Minibinder designs against an NlpE N-terminal domain-containing protein

The target was an NlpE N-terminal domain-containing protein from Cytophagales.

Target sequence, possibly a single domain: MRLTLIGLLLILTVGCRNTSSDQTDSKSSTSQPPETTTLPAADTLCFQQVMNRDTTTLQLVVNGKQATGYVDIKPFEKDRARGSFAGIVEGKHIQADWQRAGEGVTQPYTLDLTLKGDAIIWYEGERIEKEGKWVLKQPNTGYQYVLTKTDCLPNPSR

Starting binder sequence: GEPPPPPRAEQIERFQRQITALLNSDDPDDPRQIVQLVRQYQRKNSAGGDPLSEEFREFIAAIMENNPALRRAFEEEQ

Folding the sequences together gives this model.
């Protein structure tokens, strides 16, 4: 059965042009300058991967060249790994220190993130200890995490 | 009792977003990253005995039709 696809969808905008009620709620909210005693406004980005029953989330806050955030890796029926990270933004890359809590311990890891369009990507695999941190033995190898942008949701209770 | 798996349509939609994000990058490594993502989904779902759905295969086939480098990358992983 050969289904050539369709093409052309004529979208008729049935415009009710005779309606005068354009209730644009253009409330001029007073543009407020950022507070001078606090950090500048920062962009908050949230990312998620759900693969079957495995859920991984990452929250990212960028302030200039500094990046901070939190990653939470919840594989179904396996040990969870989570923790905050902080690092430096360099182009589309973030090189960070990650305080990884898993299996009852918290250890310093490196975390190298890459931004690609609406995705943030990193790898996890065999690590070696280097100068007091656990570093991925072979860059860009191992299990690939591909998280896509999503609305920020409140974290579960801590 | 076992919790039900997520609906298949939702799983396909999430996967499509991941693939689209990689395709919208101009990174020359994107075809290999897409192949790896597909293999990771296949490994995760094989434990439940559920092969890729027909919709999932049709989506991948359509992408490969418009992306020769992706098609080559899939063929090289054979």
């Amino acid at each position: 059965m050969r289904l050539t696809l369709i093409g052309l969808l004529l979208i008729l905008t049935v415009g009710c042009r005779n309606t005068s009620s354009d209730q644009t709620d253009s409330k001029s909210s007073t543009s407020q300058p950022p507070e001078t005693t606090t950090l500048p406004a920062a962009d908050t980005l949230c990312f998620q991967q759900v693969m079957n029953r495995d859920t991984t989330t990452l929250q990212l806050v960028v302030n200039g060249k500094q990046a901070t955030g939190y990653v939470d890796i919840k594989p179904f029926e396996k040990d969870r790994a989570r923790g905050s990270f902080a690092g430096i933004v360099e182009g589309k890359h973030i090189q960070a220190d990650w305080q990884r809590a898993g299996e009852g311990v918290t250890q310093p890891y490196t975390l190298d993130l890459t931004l690609k369009g609406d995705a943030i990507i990193w790898y996890e695999g065999e690590r070696i200890e280097k100068e007091g941190k656990w570093v991925l033995k072979q860059p860009n190898t191992g299990y690939q995490y591909v998280l896509t942008k999503t609305d920020c949701l409140p974290n579960p209770s801590r | 009792g076992e919790p039900p798996p997520p609906p298949r349509a939702e799983q396909i939609e999430r996967f499509q977003r991941q693939i689209t994000a990689l395709l919208n990058s101009d990174d020359p490594d994107d075809p290999r990253q897409i192949v790896q993502l597909v293999r990771q989904y296949q490994r995760k779902n094989s434990a439940g005995g559920d092969p890729l759905s027909e919709e999932f295969r049709e989506f991948i086939a359509a992408i490969m039709e418009n992306n020769p480098a992706l098609r080559r990358a899939f063929e090289e992983e054979q």

Nothing was measured in the lab; all structures and effects on binding were computed.

The first design swapped Tyr41 to Leu in helix 2 of the starting binder, which served as the parent until a design bettered it. Tyr41 had rested against the target's Met51. The variant's predicted engagement with the target faded, and the swap was dropped. Leu41 still met Met51, but binder Lys44 no longer did, so the larger aromatic ring may have organized this patch better.

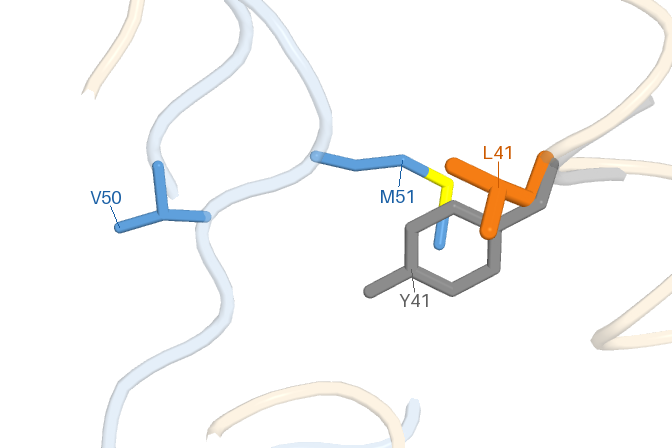
Tyr41 to Leu, with the old side chain gray, the new one orange, and target Val50 and Met51 blue. These views use one predicted model apiece and draw its polar contacts as dashes; some don't hold up in repeat predictions, and the text doesn't count them.

Leu22 to Asn changed a helix 1 residue that only grazed target Lys116 and Ile121. Following the swap, predicted binding was greatly reduced, and the parent stayed. No reliable bound arrangement emerged. Such light contacts hardly explained the loss, though the leucine may have supported the binder's own hydrophobic packing.

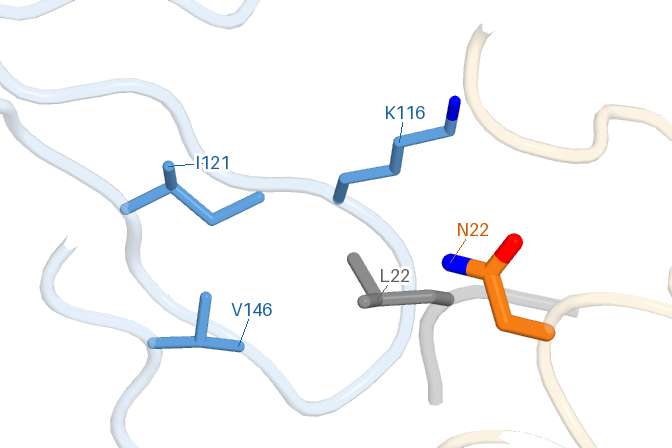
Leu22 to Asn, with target Lys116, Ile121 and Val146.

Pro4 to Leu was paired with Ala21 to Val. The loop proline had brushed target Arg53, and the helix 1 alanine had brushed target Lys116 and Ala119. According to the prediction, the pair made the binder no better or worse at holding the target, and neither was kept. Leu4 remained marginal, while Val21 packed against target Asp118 and Ala119, suggesting room for a larger side chain but little reward.

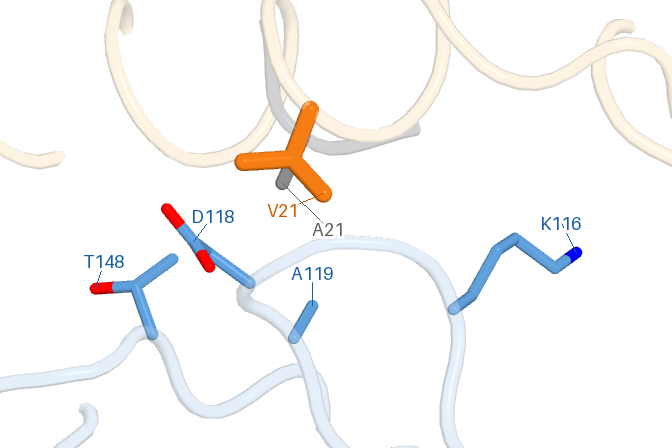
Ala21 to Val, with target Lys116, Asp118, Ala119 and Thr148.

The next design combined Gln18 to Val with Gln36 to Glu. On the target, Gln18 had hydrogen-bonded to Gln49 and the Val146 backbone, while Gln36 had bonded to the Gly142 backbone and leaned on Gln144. Modelled engagement faded sharply, and both swaps were dropped. The binder shifted, Val18 retained only the packing against target Val146 and Thr148, and Glu36 had no lasting contact. The lost hydrogen bonds probably mattered, although the two swaps' shares could not be separated.

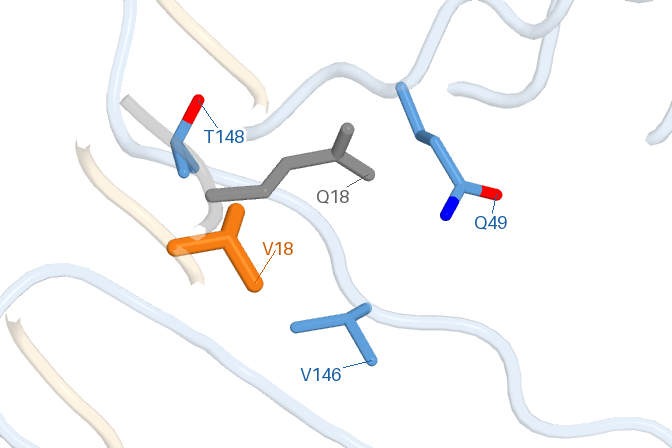
Gln18 to Val, with target Gln49, Val146 and Thr148.

Ala21 to Gly removed the methyl group of a residue lying lightly against target Lys116 and Ala119. Following this swap, computed binding was much reduced, so alanine stayed. Gly21 skimmed the target from Lys116 to Ala119, and binder Leu22 gained packing against target Ile121. These contacts did not explain the drop; glycine's flexibility may have destabilized helix 1.

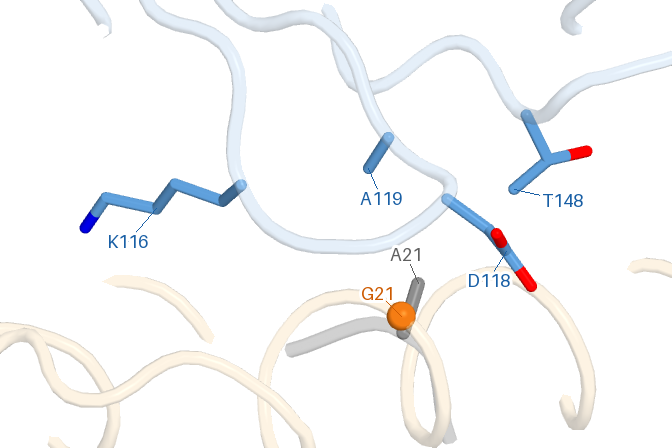
Ala21 to Gly, with target Lys116, Asp118, Ala119 and Thr148.

Leu37 to Gln replaced a helix 2 side chain that sat against target Val146. The prediction made this binder far worse at holding the target, and it was set aside. The variant could not be placed with confidence. A polar amide was probably a poor partner for the hydrophobic valine.

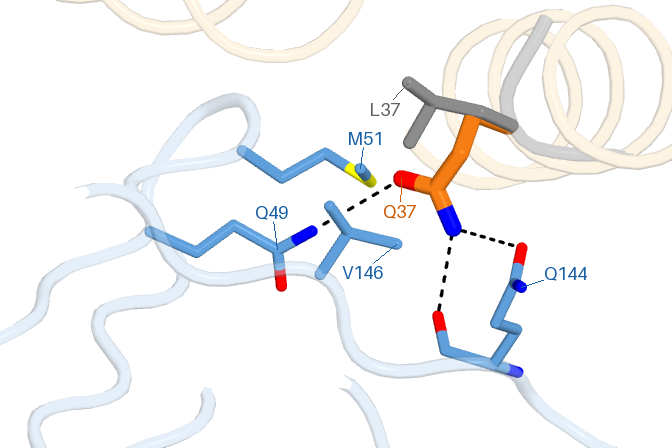
Leu37 to Gln, with target Gln49, Met51, Gln144 and Val146.

Gln40 to Glu altered a helix 2 residue that touched target Met51, Tyr143 and Gln144 and hydrogen-bonded to the Gln144 backbone. The variant's predicted engagement fell steeply, and the parent stood. No dependable complex was obtained. Glutamate has nearly the same shape but is charged and lacks the amide's hydrogen-bond donor, either of which could have been costly beside the target backbone.

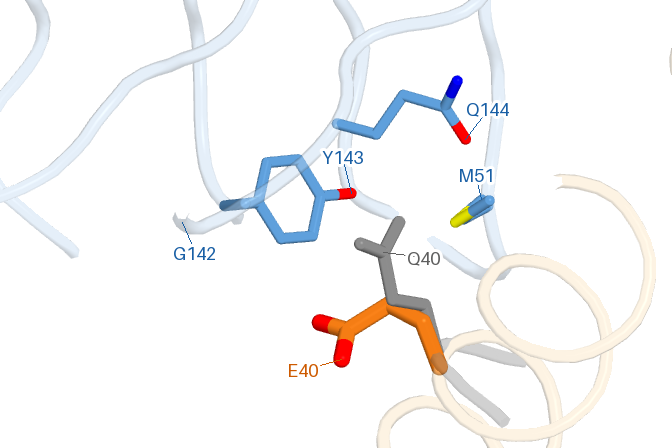
Gln40 to Glu, with target Met51, Gly142, Tyr143 and Gln144.

Pro7 to Glu came with Ser25 to Ala. Pro7, in a loop, had no regular partner on the target, and Ser25, in helix 1, lay against target Lys116. Following the swaps, predicted binding was enhanced, and this design became the parent. Glu7 also lacked a partner, Ala25 kept the Lys116 contact, and binder Pro6 left target Asn52. The contacts offered no clear reason. Alanine's preference for helices may have helped, but neither swap was tested alone.

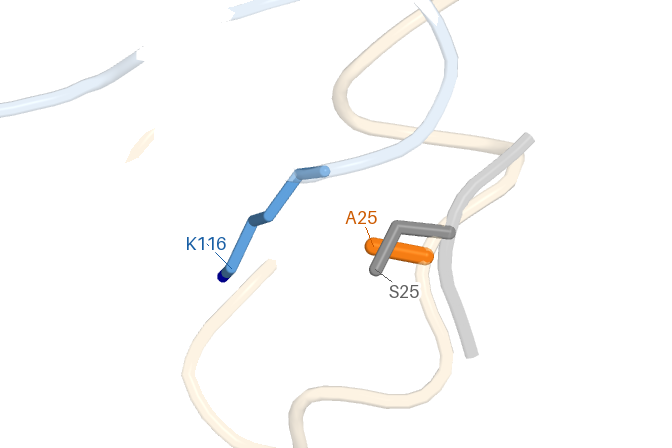
Ser25 to Ala, with target Lys116.

Arg14 to Ser shortened a helix 1 residue that packed against target Val50. According to the prediction, the binder became better at holding the target, and this design took over as parent. Ser14 kept the packing and added a hydrogen bond to the Val50 backbone. The binder shifted, bringing its Pro6 onto target Val50 and Arg53 and its Gln11 onto Val50. Meanwhile, Gln18 lost its bond to target Val146, and Gln40 left target Met51. The small hydroxyl side chain probably let the helix settle closer to the Val50 strand.

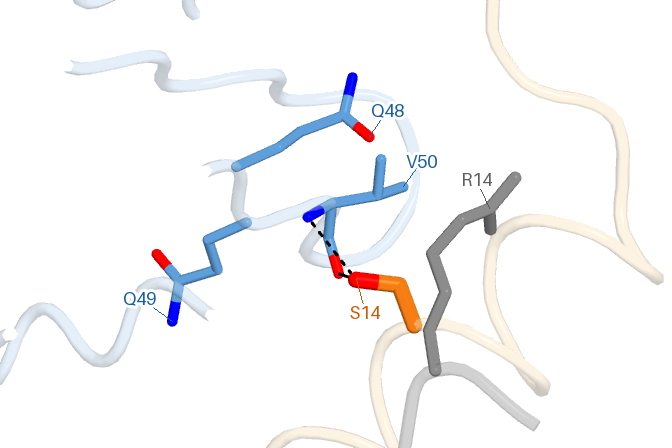
Arg14 to Ser, with target Gln48, Gln49 and Val50.

Gln11 to Ala was combined with Asp50 to Ile. Gln11 had touched target Val50 and Asn52, and Asp50, in a binder loop, had formed a salt bridge with target Arg53. Predicted engagement remained about steady, and the parent was retained. Ala11 kept only Asn52, while Ile50 packed against Asn52 and Arg53 and bonded to Asn52 through its own backbone. Binder Glu7 picked up a salt bridge with Arg53, so gains and losses may have cancelled.

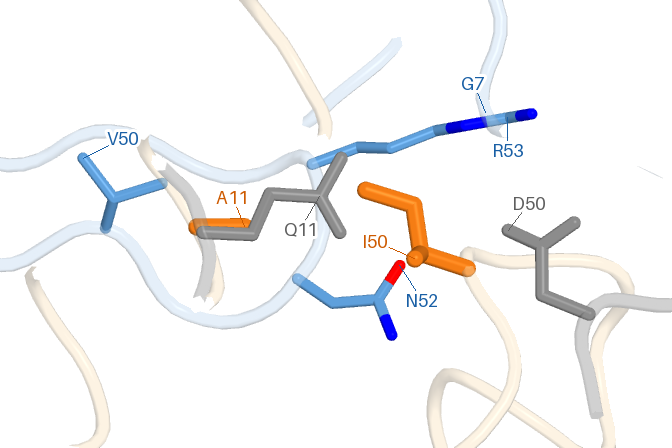
Gln11 to Ala and Asp50 to Ile, with the old binder overlaid on the new pose beside target Val50, Asn52 and Arg53.

Asp50 to Ile was then made alone, again replacing the salt-bridge partner of target Arg53. Following the swap, computed binding was essentially unaltered, and aspartate stayed. This time Ile50 made no persistent contact, which suggested that the bridge contributed little.

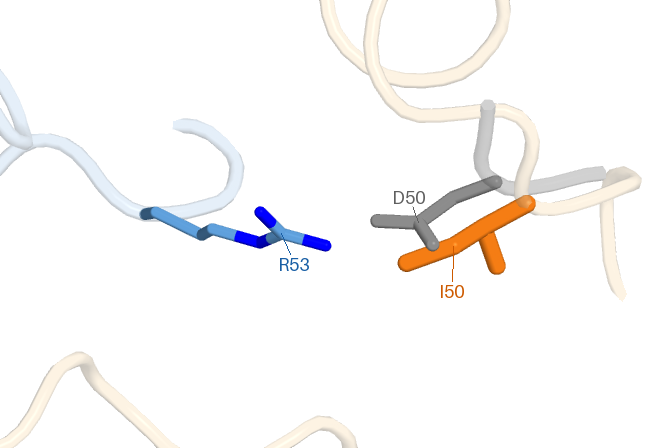
Asp50 to Ile, with target Arg53.

Another design joined Pro6 to Val with Asn45 to Gly. Pro6 had rested on target Val50 and Arg53, and Asn45 had hydrogen-bonded to target Asn52. The pair was predicted to make the binder worse at holding the target and was dropped. The binder moved, Val6 lost regular contact, and Gly45 only grazed Asn52. Either loss, or added flexibility in the loop or helix 2, could have been responsible.

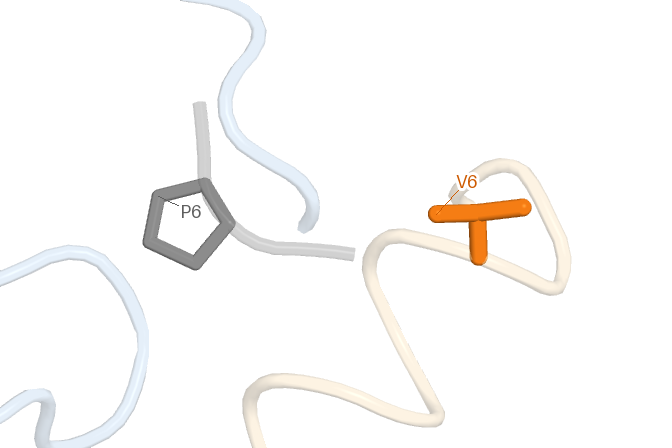
Pro6 to Val, with the old binder overlaid on the new pose.

Arg17 to Leu and Leu22 to Gln both lay in helix 1. Arg17 had packed against target Thr148, while Leu22 just reached target Lys116 and Ile121. Modelled engagement faded greatly, and neither swap was kept. No trustworthy placement was found. The resemblance to the asparagine design suggested that position 22 disfavored polar amides, though the swap at 17 may have contributed.

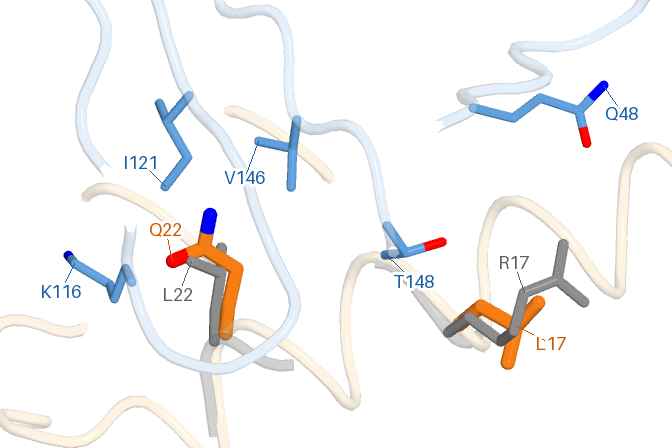
Arg17 to Leu and Leu22 to Gln, overlaid on the parent's pose, with target Lys116, Ile121, Val146 and Thr148.

Gly48 to His added a side chain where helix 2 scarcely met target Arg53. Following the swap, predicted binding was enhanced, making this design the parent. His48 packed against Arg53, and binder Asp50 gained a hydrogen bond to target Asn52. The ring probably gave the arginine a surface to lie on, and replacing glycine may also have steadied the helix.

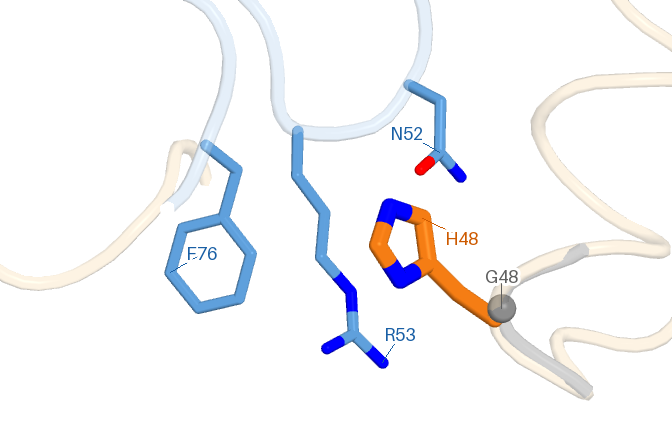
Gly48 to His, with target Asn52, Arg53 and Phe76.

Gln18 to Ala trimmed a residue that now hydrogen-bonded to the target's Gln49 and Val50 backbone and packed against its Gln49 and Val146. According to the prediction, the binder became far worse at holding the target, so glutamine stayed. Ala18 retained only Val146, the binder shifted, and its Pro5 and Pro6 lost packing against target Phe76, Val50 and Arg53. As in the valine design, the amide's hydrogen bonds seemed necessary to position helix 1.

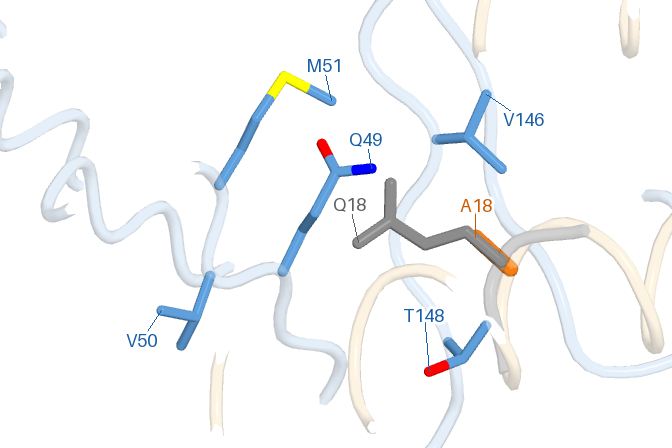
Gln18 to Ala, with target Gln49, Val50 and Val146.

Asp30 to Asn accompanied Asp50 to Phe. Asp30 had formed a salt bridge with target Lys116, while Asp50 had bridged to target Arg53 and hydrogen-bonded to target Asn52. The variant's predicted engagement faded, and the parent remained. Asn30 held Lys116 by a hydrogen bond instead, Phe50 barely reached Asn52, and binder Pro5 and Pro6 lost packing. Since position 50 had tolerated isoleucine, the lost charge at 30 was a plausible cause, but the bulky phenylalanine could not be excluded.

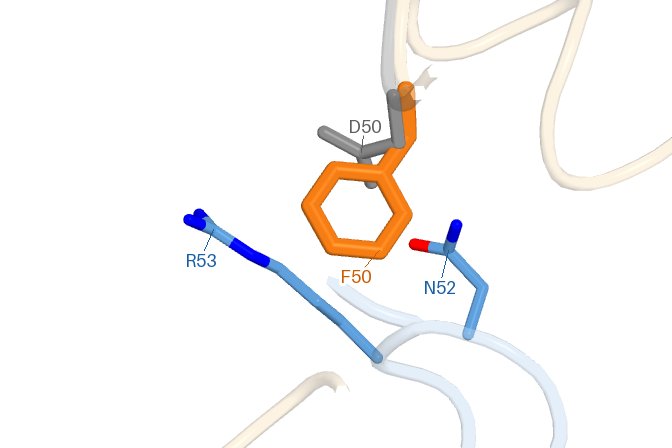
Asp50 to Phe, with target Asn52 and Arg53.

Glu54 to Asp shortened a helix 3 residue with no consistent target contact. Following the swap, predicted binding was about unaltered, and it was not carried forward. The new aspartate likewise found no partner, so a change preserving the charge probably had little to disturb.

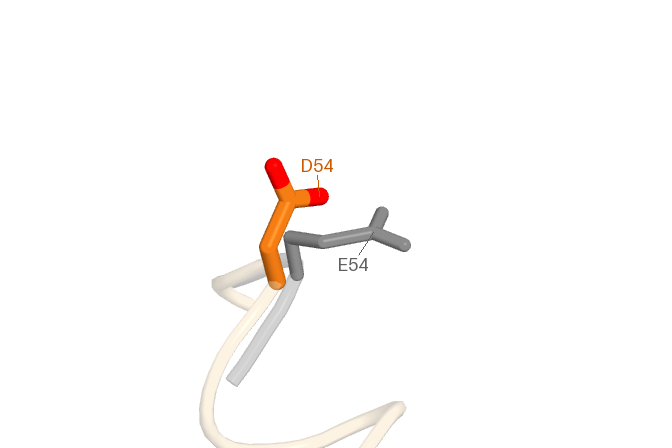
Glu54 to Asp in the binder.

The best design overall carried Pro7 to Glu, Arg14 to Ser, Ser25 to Ala and Gly48 to His. It was predicted to bind far better than the starting binder, with a confidently modelled interface.

Final binder sequence: GEPPPPERAEQIESFQRQITALLNADDPDDPRQIVQLVRQYQRKNSAHGDPLSEEFREFIAAIMENNPALRRAFEEEQ

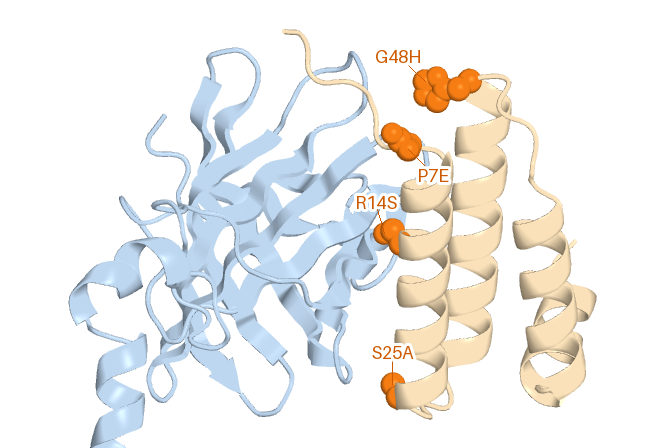
The final complex, with the target pale blue, the binder pale orange and side chains that differ from the start as orange spheres.

The predictions favored a binder that laid neutral hydrogen-bonding side chains along the target's strands: a small serine at 14 for the Val50 backbone, glutamine at 18 for Gln49 and Val50, and glutamine at 40 for the Gln144 backbone. Binder Gln33 and Gln36 extended this network, though neither was tested alone. Alongside it, they favored hydrophobic Leu22 and Leu37 and aromatic Tyr41 over the target's Val146 and Met51.

At the edges, the predictions favored histidine at 48 against target Arg53. The best design also placed Ala25, Asp27 and Asp30 around target Lys116, and Pro6 and Asn45 by the target's Val50 to Arg53 stretch, with less certain individual value. The salt bridge from binder Asp50 appeared dispensable. The changes to avoid, as predicted, were polar amides at 22 or 37, a negative charge at 40, loss of the amide at 18, glycine at 21 and, less severely, leucine at 41.